The target is a DUF1798 family protein from Bacillales. Its site is an almost entirely helical surface, approached here by a 115-residue nanobody.

Target sequence: MTLYQQTTALLEVCEGCLTRFFTMREQAAVPDFFTDVKPFADEWQPQVNDWAQAATAWLADHPQKYMHAVQIESAKEGLNQVIVQSFYKETSKKRFTDTVFAARYTLNSLQKLLEVQ

Starting nanobody: EVQLVESGGGLVQTGDSLRLSCAASGSTSSFFSMAWFRQAPGKQRELVARVFANGLANYADFAKVRFTISRDTAKQTVYLQMSSLRPEDTAVYYCAVYTGIHTYWGQGTQVTVSS

Structure prediction before any mutation:
């Protein structure tokens, strides 16, 4: 996958995590760790890490005024948290949504920079 | 409730092609993604490919060249076209669909690739 495709996939994951979180809360649902949580996390956390490496490398080759490796690292950590936290209705609503929105903002900003190429 | 009907597995020889199908039905007509996983004897279940509602596909490294995932959104069916099959592709292949609350899994279909 290109960095653009990786970034776009993680934007879709953000939207899926938002939908999951609010649906779990609305329905007072309980996830199944082995059929829901673990497979999703095992799929996506490596891809978040791979994305962060590729994005950091790209920024090293294409210096930007308002985006640096520290924002990529923050988004990586946030995405890794929300991938799991989205399943659990007990996660703080404010903390969860703030984390997803911050990661989504970084992903959208990077996607726009990649489109200019 | 989501029901999954998998098909297309079987015994084939090295170099052959197979097309797996999984039809999803139930109380929802839309899923944000559909995927194929596989599990070989003695190994953990692993992603093969995923396709999102917008058509974006994601592949495991071993599948990138030889496999193609696609979906028919109107039929809520996901396909896995496998080509140049190898003995190491021998596994039970599982369909998965994602509804925003839960992952629903198919029963699996056996693919066996002989030399």

All structures and binding effects described here are computed predictions, with no experimental measurement behind them. Each step makes replacements in the reference, the best nanobody so far. Target residues are always identified as such; all others are the binder's.

Is there any binding benefit from Ser33→Tyr in the CDR1 loop? Yes, a predicted benefit. The starting nanobody has no reliable placement, whereas Tyr33 now rests against target Trp44. Its ring probably offers the indole a broad surface that serine cannot. This variant becomes the reference.

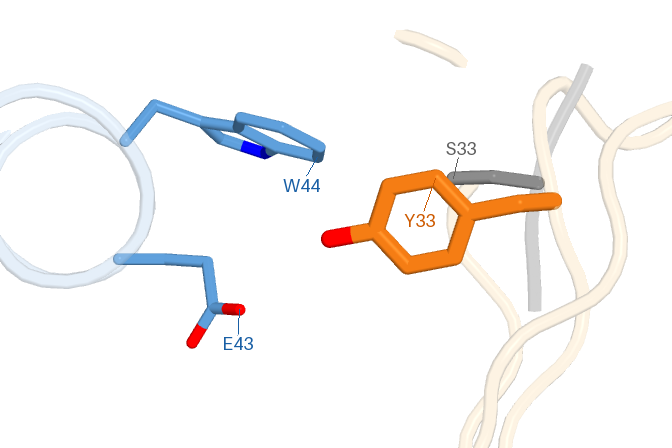
Ser33→Tyr, with the old side chain in gray, the new one in orange, and target Glu43 and Trp44 in blue. These views use one predicted model apiece and draw its polar contacts as dashes; only those that persist from model to model count as bonds in the text.

Does Phe32→Val/Tyr33→Leu reduce binding? Yes, predicted binding falls sharply. In the reference, Phe32 lies against target Glu12 and Gly16, and Tyr33 against target Trp44. With smaller aliphatic groups at both positions, no convincing complex forms, suggesting that hydrophobicity alone is not enough in CDR1. The reference stands.

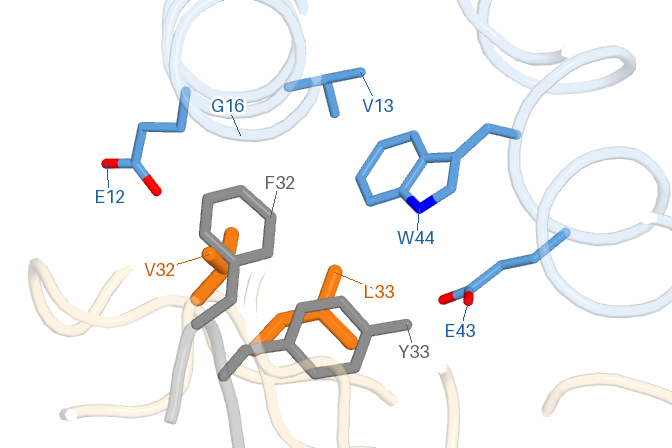
Phe32→Val/Tyr33→Leu beside target Glu12, Gly16 and Trp44.

How does Leu56→Arg/Tyr98→Asp/Ile101→His fare against the reference? It is predicted to fare far worse and is dropped. Before the change, Leu56 in CDR2 touches target Thr8 and Ala9. In CDR3, Tyr98 hydrogen-bonds to target Arg20 and meets target Phe40, while Ile101 touches target Met24. Afterward the placement is uncertain, perhaps because charged and polar groups suit these largely nonpolar contacts poorly.

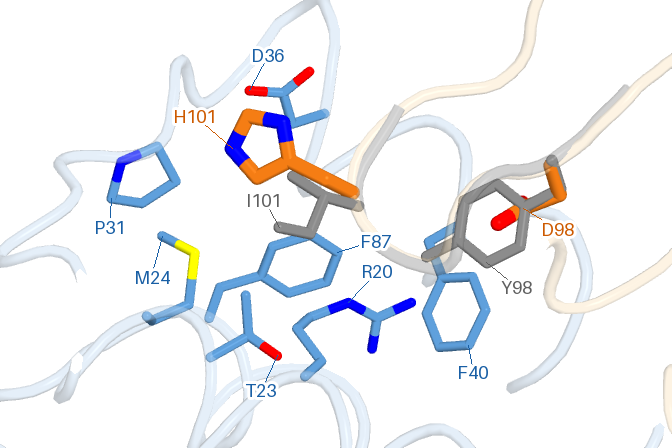
Tyr98→Asp/Ile101→His near target Arg20, Met24 and Phe40.

Does Phe52→Ser/Tyr59→Phe/Gly100→Asp bring any benefit? None; it is a large predicted liability, so the reference stays. Phe52 sits against target Ala9, Glu12 and Trp44, Tyr59 grazes target Met1, and the Gly100 backbone hydrogen-bonds to target Arg20. The variant has no dependable binding geometry. Losing the Phe52 ring is a plausible cause, though this step does not isolate it.

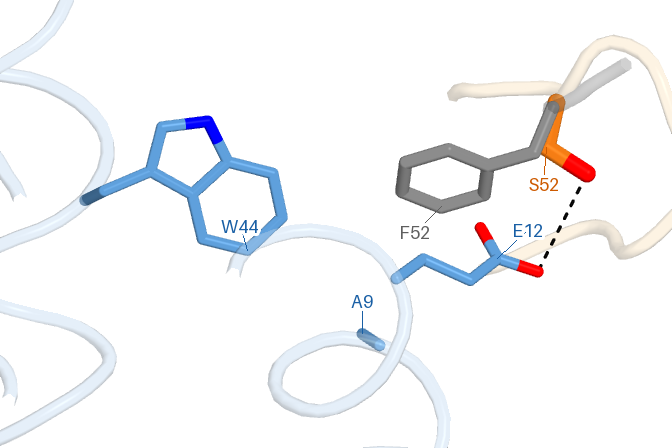
Phe52→Ser with target Ala9, Glu12 and Trp44.

Does Asn58→Glu/Gly100→Leu/His102→Gly weaken binding? Yes, modelled binding weakens greatly, and the set is discarded. Asn58 contacts target Met1, while the Gly100 backbone and His102 hydrogen-bond to target Arg20 and Asp36, respectively. The variant cannot be placed with confidence. Glycine at 102 removes a polar side chain and may loosen CDR3, but any of the replacements could contribute.

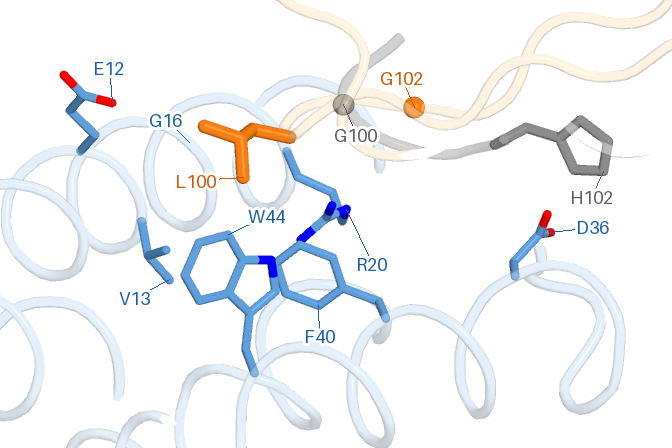
Gly100→Leu/His102→Gly near target Gly16, Arg20 and Asp36.

How does Asn54→Ser in CDR2 compare with the reference? It fares better in the prediction and is carried forward. Both side chains hydrogen-bond to target Glu12, so the contacts do not explain the gain. The shorter serine may simply fit more easily beside the carboxylate.

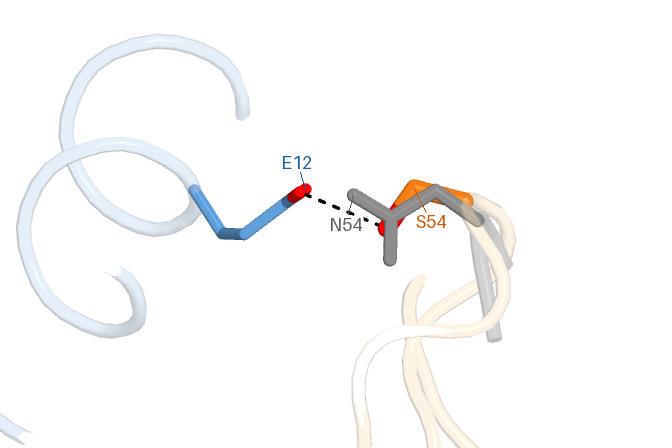
Asn54→Ser next to target Glu12.

Is anything gained from Gly100→Leu alone? No predicted benefit, and no harm. The backbone hydrogen bond to target Arg20 survives, and leucine adds contact with target Gly16 and Thr19 to no evident advantage. This tolerance hints that the earlier loss involving Leu100 owes more to its companion replacements. The reference keeps glycine.

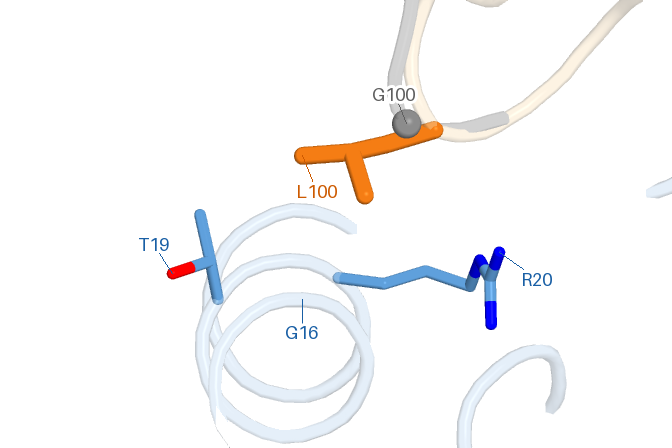
Gly100→Leu with target Gly16, Thr19 and Arg20.

Does Leu56→Tyr/Tyr59→Arg reduce binding? Yes, computed binding drops, and neither replacement is kept. Leu56 touches target Thr8 and Glu12; tyrosine instead touches target Thr8 and Ala9 and hydrogen-bonds to the backbone of target Gln5. Position 59 only brushes target Met1 either way. The cause is unclear, but a new hydrogen bond evidently does not guarantee improvement.

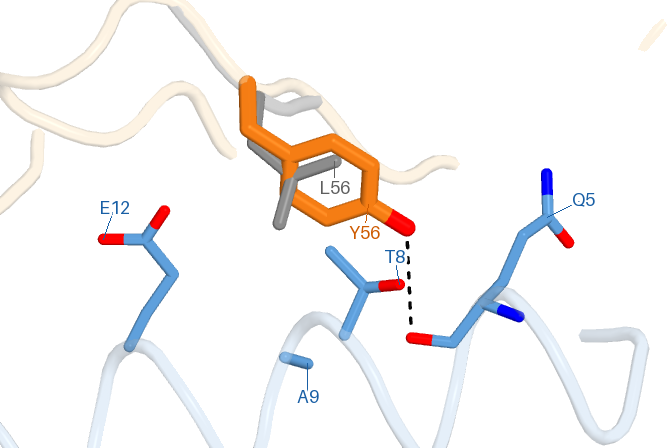
Leu56→Tyr beside target Gln5, Thr8, Ala9 and Glu12.

How does Tyr98→Phe/Gly100→Leu/Ile101→Leu fare? It is predicted to fare better and becomes the reference. Lacking the hydroxyl, Phe98 gives up the hydrogen bond to target Arg20 and lies against target Pro39 and Phe40. Leu100 keeps its backbone bond and touches target Gly16, Thr19 and Arg20. Position 101 retains target Met24 but leaves target Thr23.

Elsewhere, Phe32 gains contact with target Val13 and Phe40, and framework Phe37 with target Glu43. A better overall nonpolar fit may be responsible. Leu100 alone is neutral, so the gain probably involves the other replacements or the combination.

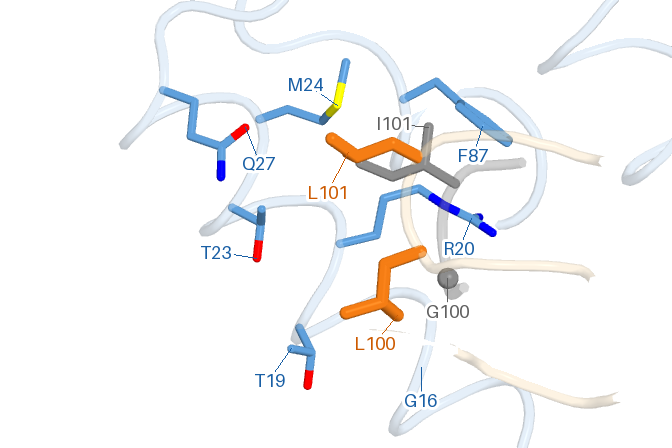
Gly100→Leu/Ile101→Leu near target Gly16, Thr19, Arg20 and Met24.

Is there any benefit from Phe32→Asn/Phe52→Trp/Tyr59→Val? None; the predicted penalty is large, and the reference stands. Phe32 touches target Glu12, Val13, Gly16 and Phe40, whereas Asn32 finds no lasting partner. Trp52 keeps the contacts of Phe52 and adds target Val13, and position 59 still skims target Met1. Meanwhile, Phe98 loses target Phe40 and Leu100 loses target Gly16. Polarity at 32 or extra bulk at 52 may unsettle the CDR3 packing.

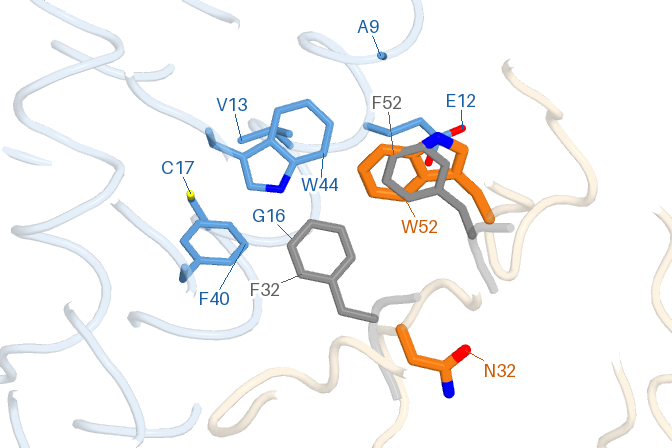
Phe32→Asn/Phe52→Trp with target Glu12, Val13, Phe40 and Trp44.

Does Phe32→Leu/Ala57→Ile reduce binding? No, predicted binding increases, and both replacements are carried forward. Of the ring's former partners, Leu32 keeps only target Phe40, while Phe52 gains target Val13. Position 57 makes no persistent target contact before or after. Leucine may leave room for Phe52 to settle, or isoleucine may support CDR2; the step cannot separate these possibilities.

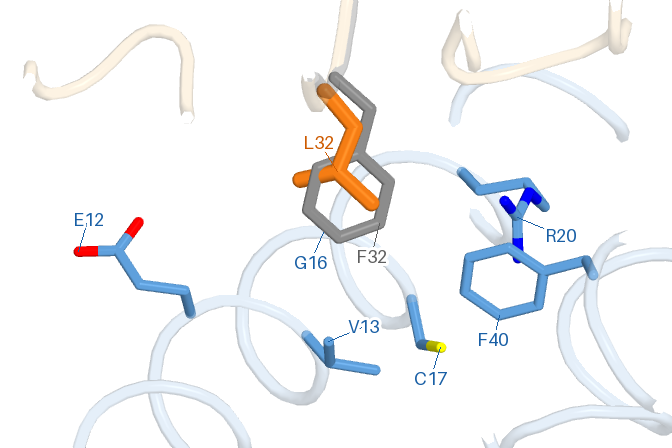
Phe32→Leu near target Glu12, Val13, Gly16 and Phe40.

How does Phe52→Gly fare against the reference? Far worse, by prediction, so Phe52 stays. Its ring spans target Ala9, Glu12, Val13 and Trp44, and without it the nanobody has no well-defined position. This lone replacement suggests that the ring anchors the interface, although glycine's flexibility may add to the cost.

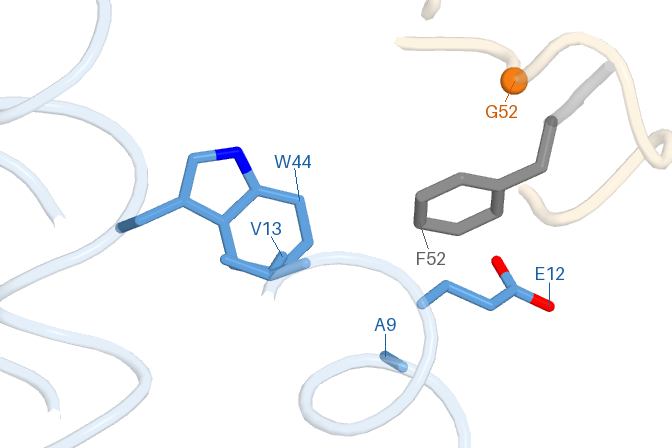
Phe52→Gly with target Ala9, Glu12, Val13 and Trp44.

Does Arg50→Gln/Ser54→Gly offer any benefit? None; it is a severe modelled liability and is rejected. Arg50 forms a salt bridge with target Glu43, leans on target Trp44 and hydrogen-bonds to target Gln47, while Ser54 bonds to target Glu12. The variant yields no reliable complex. Glutamine lacks the charge and glycine the hydroxyl, so CDR2 probably matches these acidic residues less well.

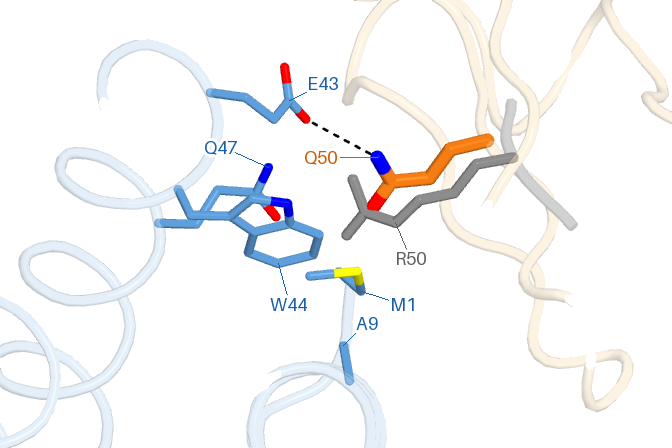
Arg50→Gln beside target Glu43, Trp44 and Gln47.

Does Ser54→Thr weaken binding? No, predicted binding holds. Threonine preserves the hydrogen bond to target Glu12 and adds some packing against it. The shared hydroxyl seems to matter more than the extra methyl group, and the reference retains serine.

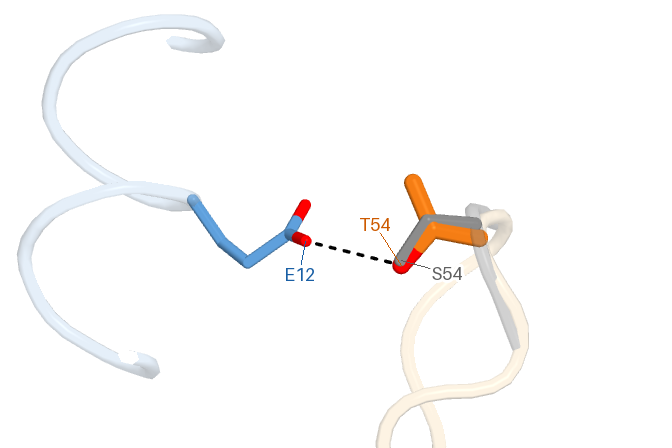
Ser54→Thr next to target Glu12.

How does Thr99→Asn in CDR3 compare with the reference? It is predicted to fare worse and is not kept. Either residue only grazes target Arg20, and Leu101 even gains contact with target Pro31 and Phe87. The contacts do not explain the loss; the branched threonine may help shape the loop.

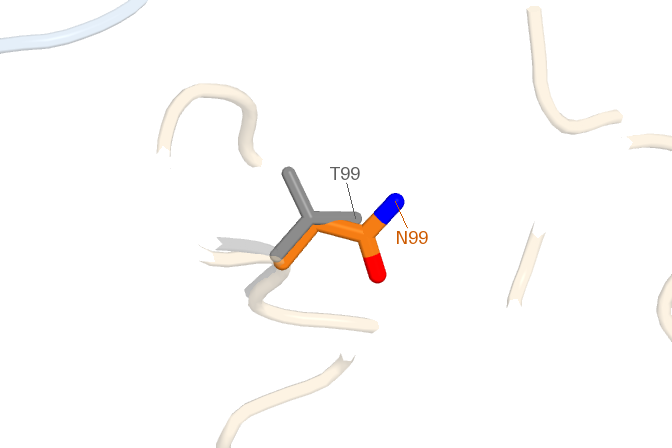
Thr99→Asn, with no target residue close enough to draw.

Is there any benefit from Leu100→Trp/Thr103→His? None; it is a predicted liability, leaving the reference unchanged. Trp100 keeps the backbone bond to target Arg20, but its side chain trades target Gly16 and Thr19 for target Arg20, Thr23, Met24 and Gln27. His103 keeps threonine's contact with target Pro39 and adds target Phe40. Leu101 gains target Asp36 and Phe87, yet Phe52 loses target Val13 and His102 stops packing against target Asp36. The larger rings may win new contacts at the expense of better ones.

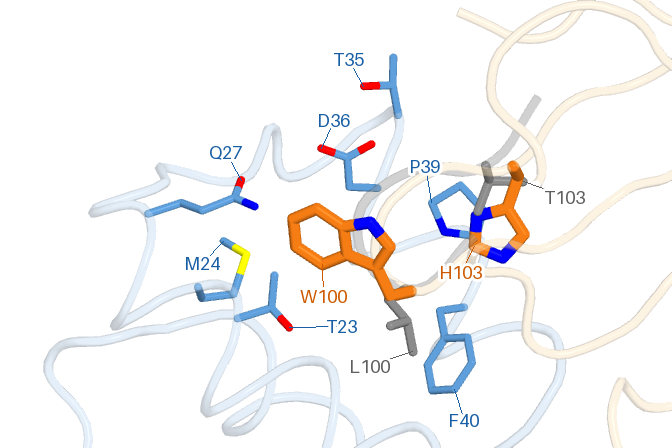
Leu100→Trp/Thr103→His near target Thr23, Met24, Gln27, Pro39 and Phe40.

The best design carries Phe32→Leu/Ser33→Tyr/Asn54→Ser/Ala57→Ile/Tyr98→Phe/Gly100→Leu/Ile101→Leu. It is predicted to fare far better than the start, with a confidently modelled interface.

Final nanobody: EVQLVESGGGLVQTGDSLRLSCAASGSTSSFLYMAWFRQAPGKQRELVARVFASGLINYADFAKVRFTISRDTAKQTVYLQMSSLRPEDTAVYYCAVFTLLHTYWGQGTQVTVSS

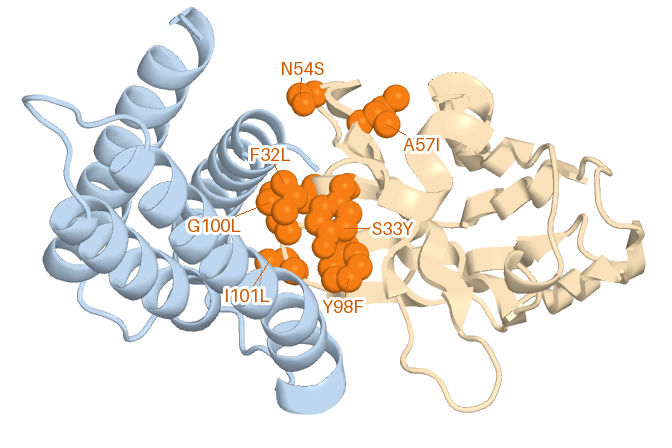
The final complex, with the target in pale blue, the binder in pale orange, and side chains that differ from the start as orange spheres.

The predictions favor aromatic rings at binder positions 33 and 52 against target Trp44, supported by Arg50 at target Glu43 and a small hydroxyl side chain at 54 for target Glu12. They also favor designs with nonpolar Leu32 and Phe98 at target Phe40, Leu101 at target Met24, and His102 hydrogen-bonded to target Asp36. Position 100 holds target Arg20 through its backbone and accepts glycine or leucine.

The clearest things to avoid are stripping the ring from 52 and exchanging Thr99 for asparagine. With less certainty, because the replacements come in groups, the predictions also discourage putting polar residues at the nonpolar contacts, removing the partners of the target's acidic side chains, and adding bulky rings at 56, 100 or 103.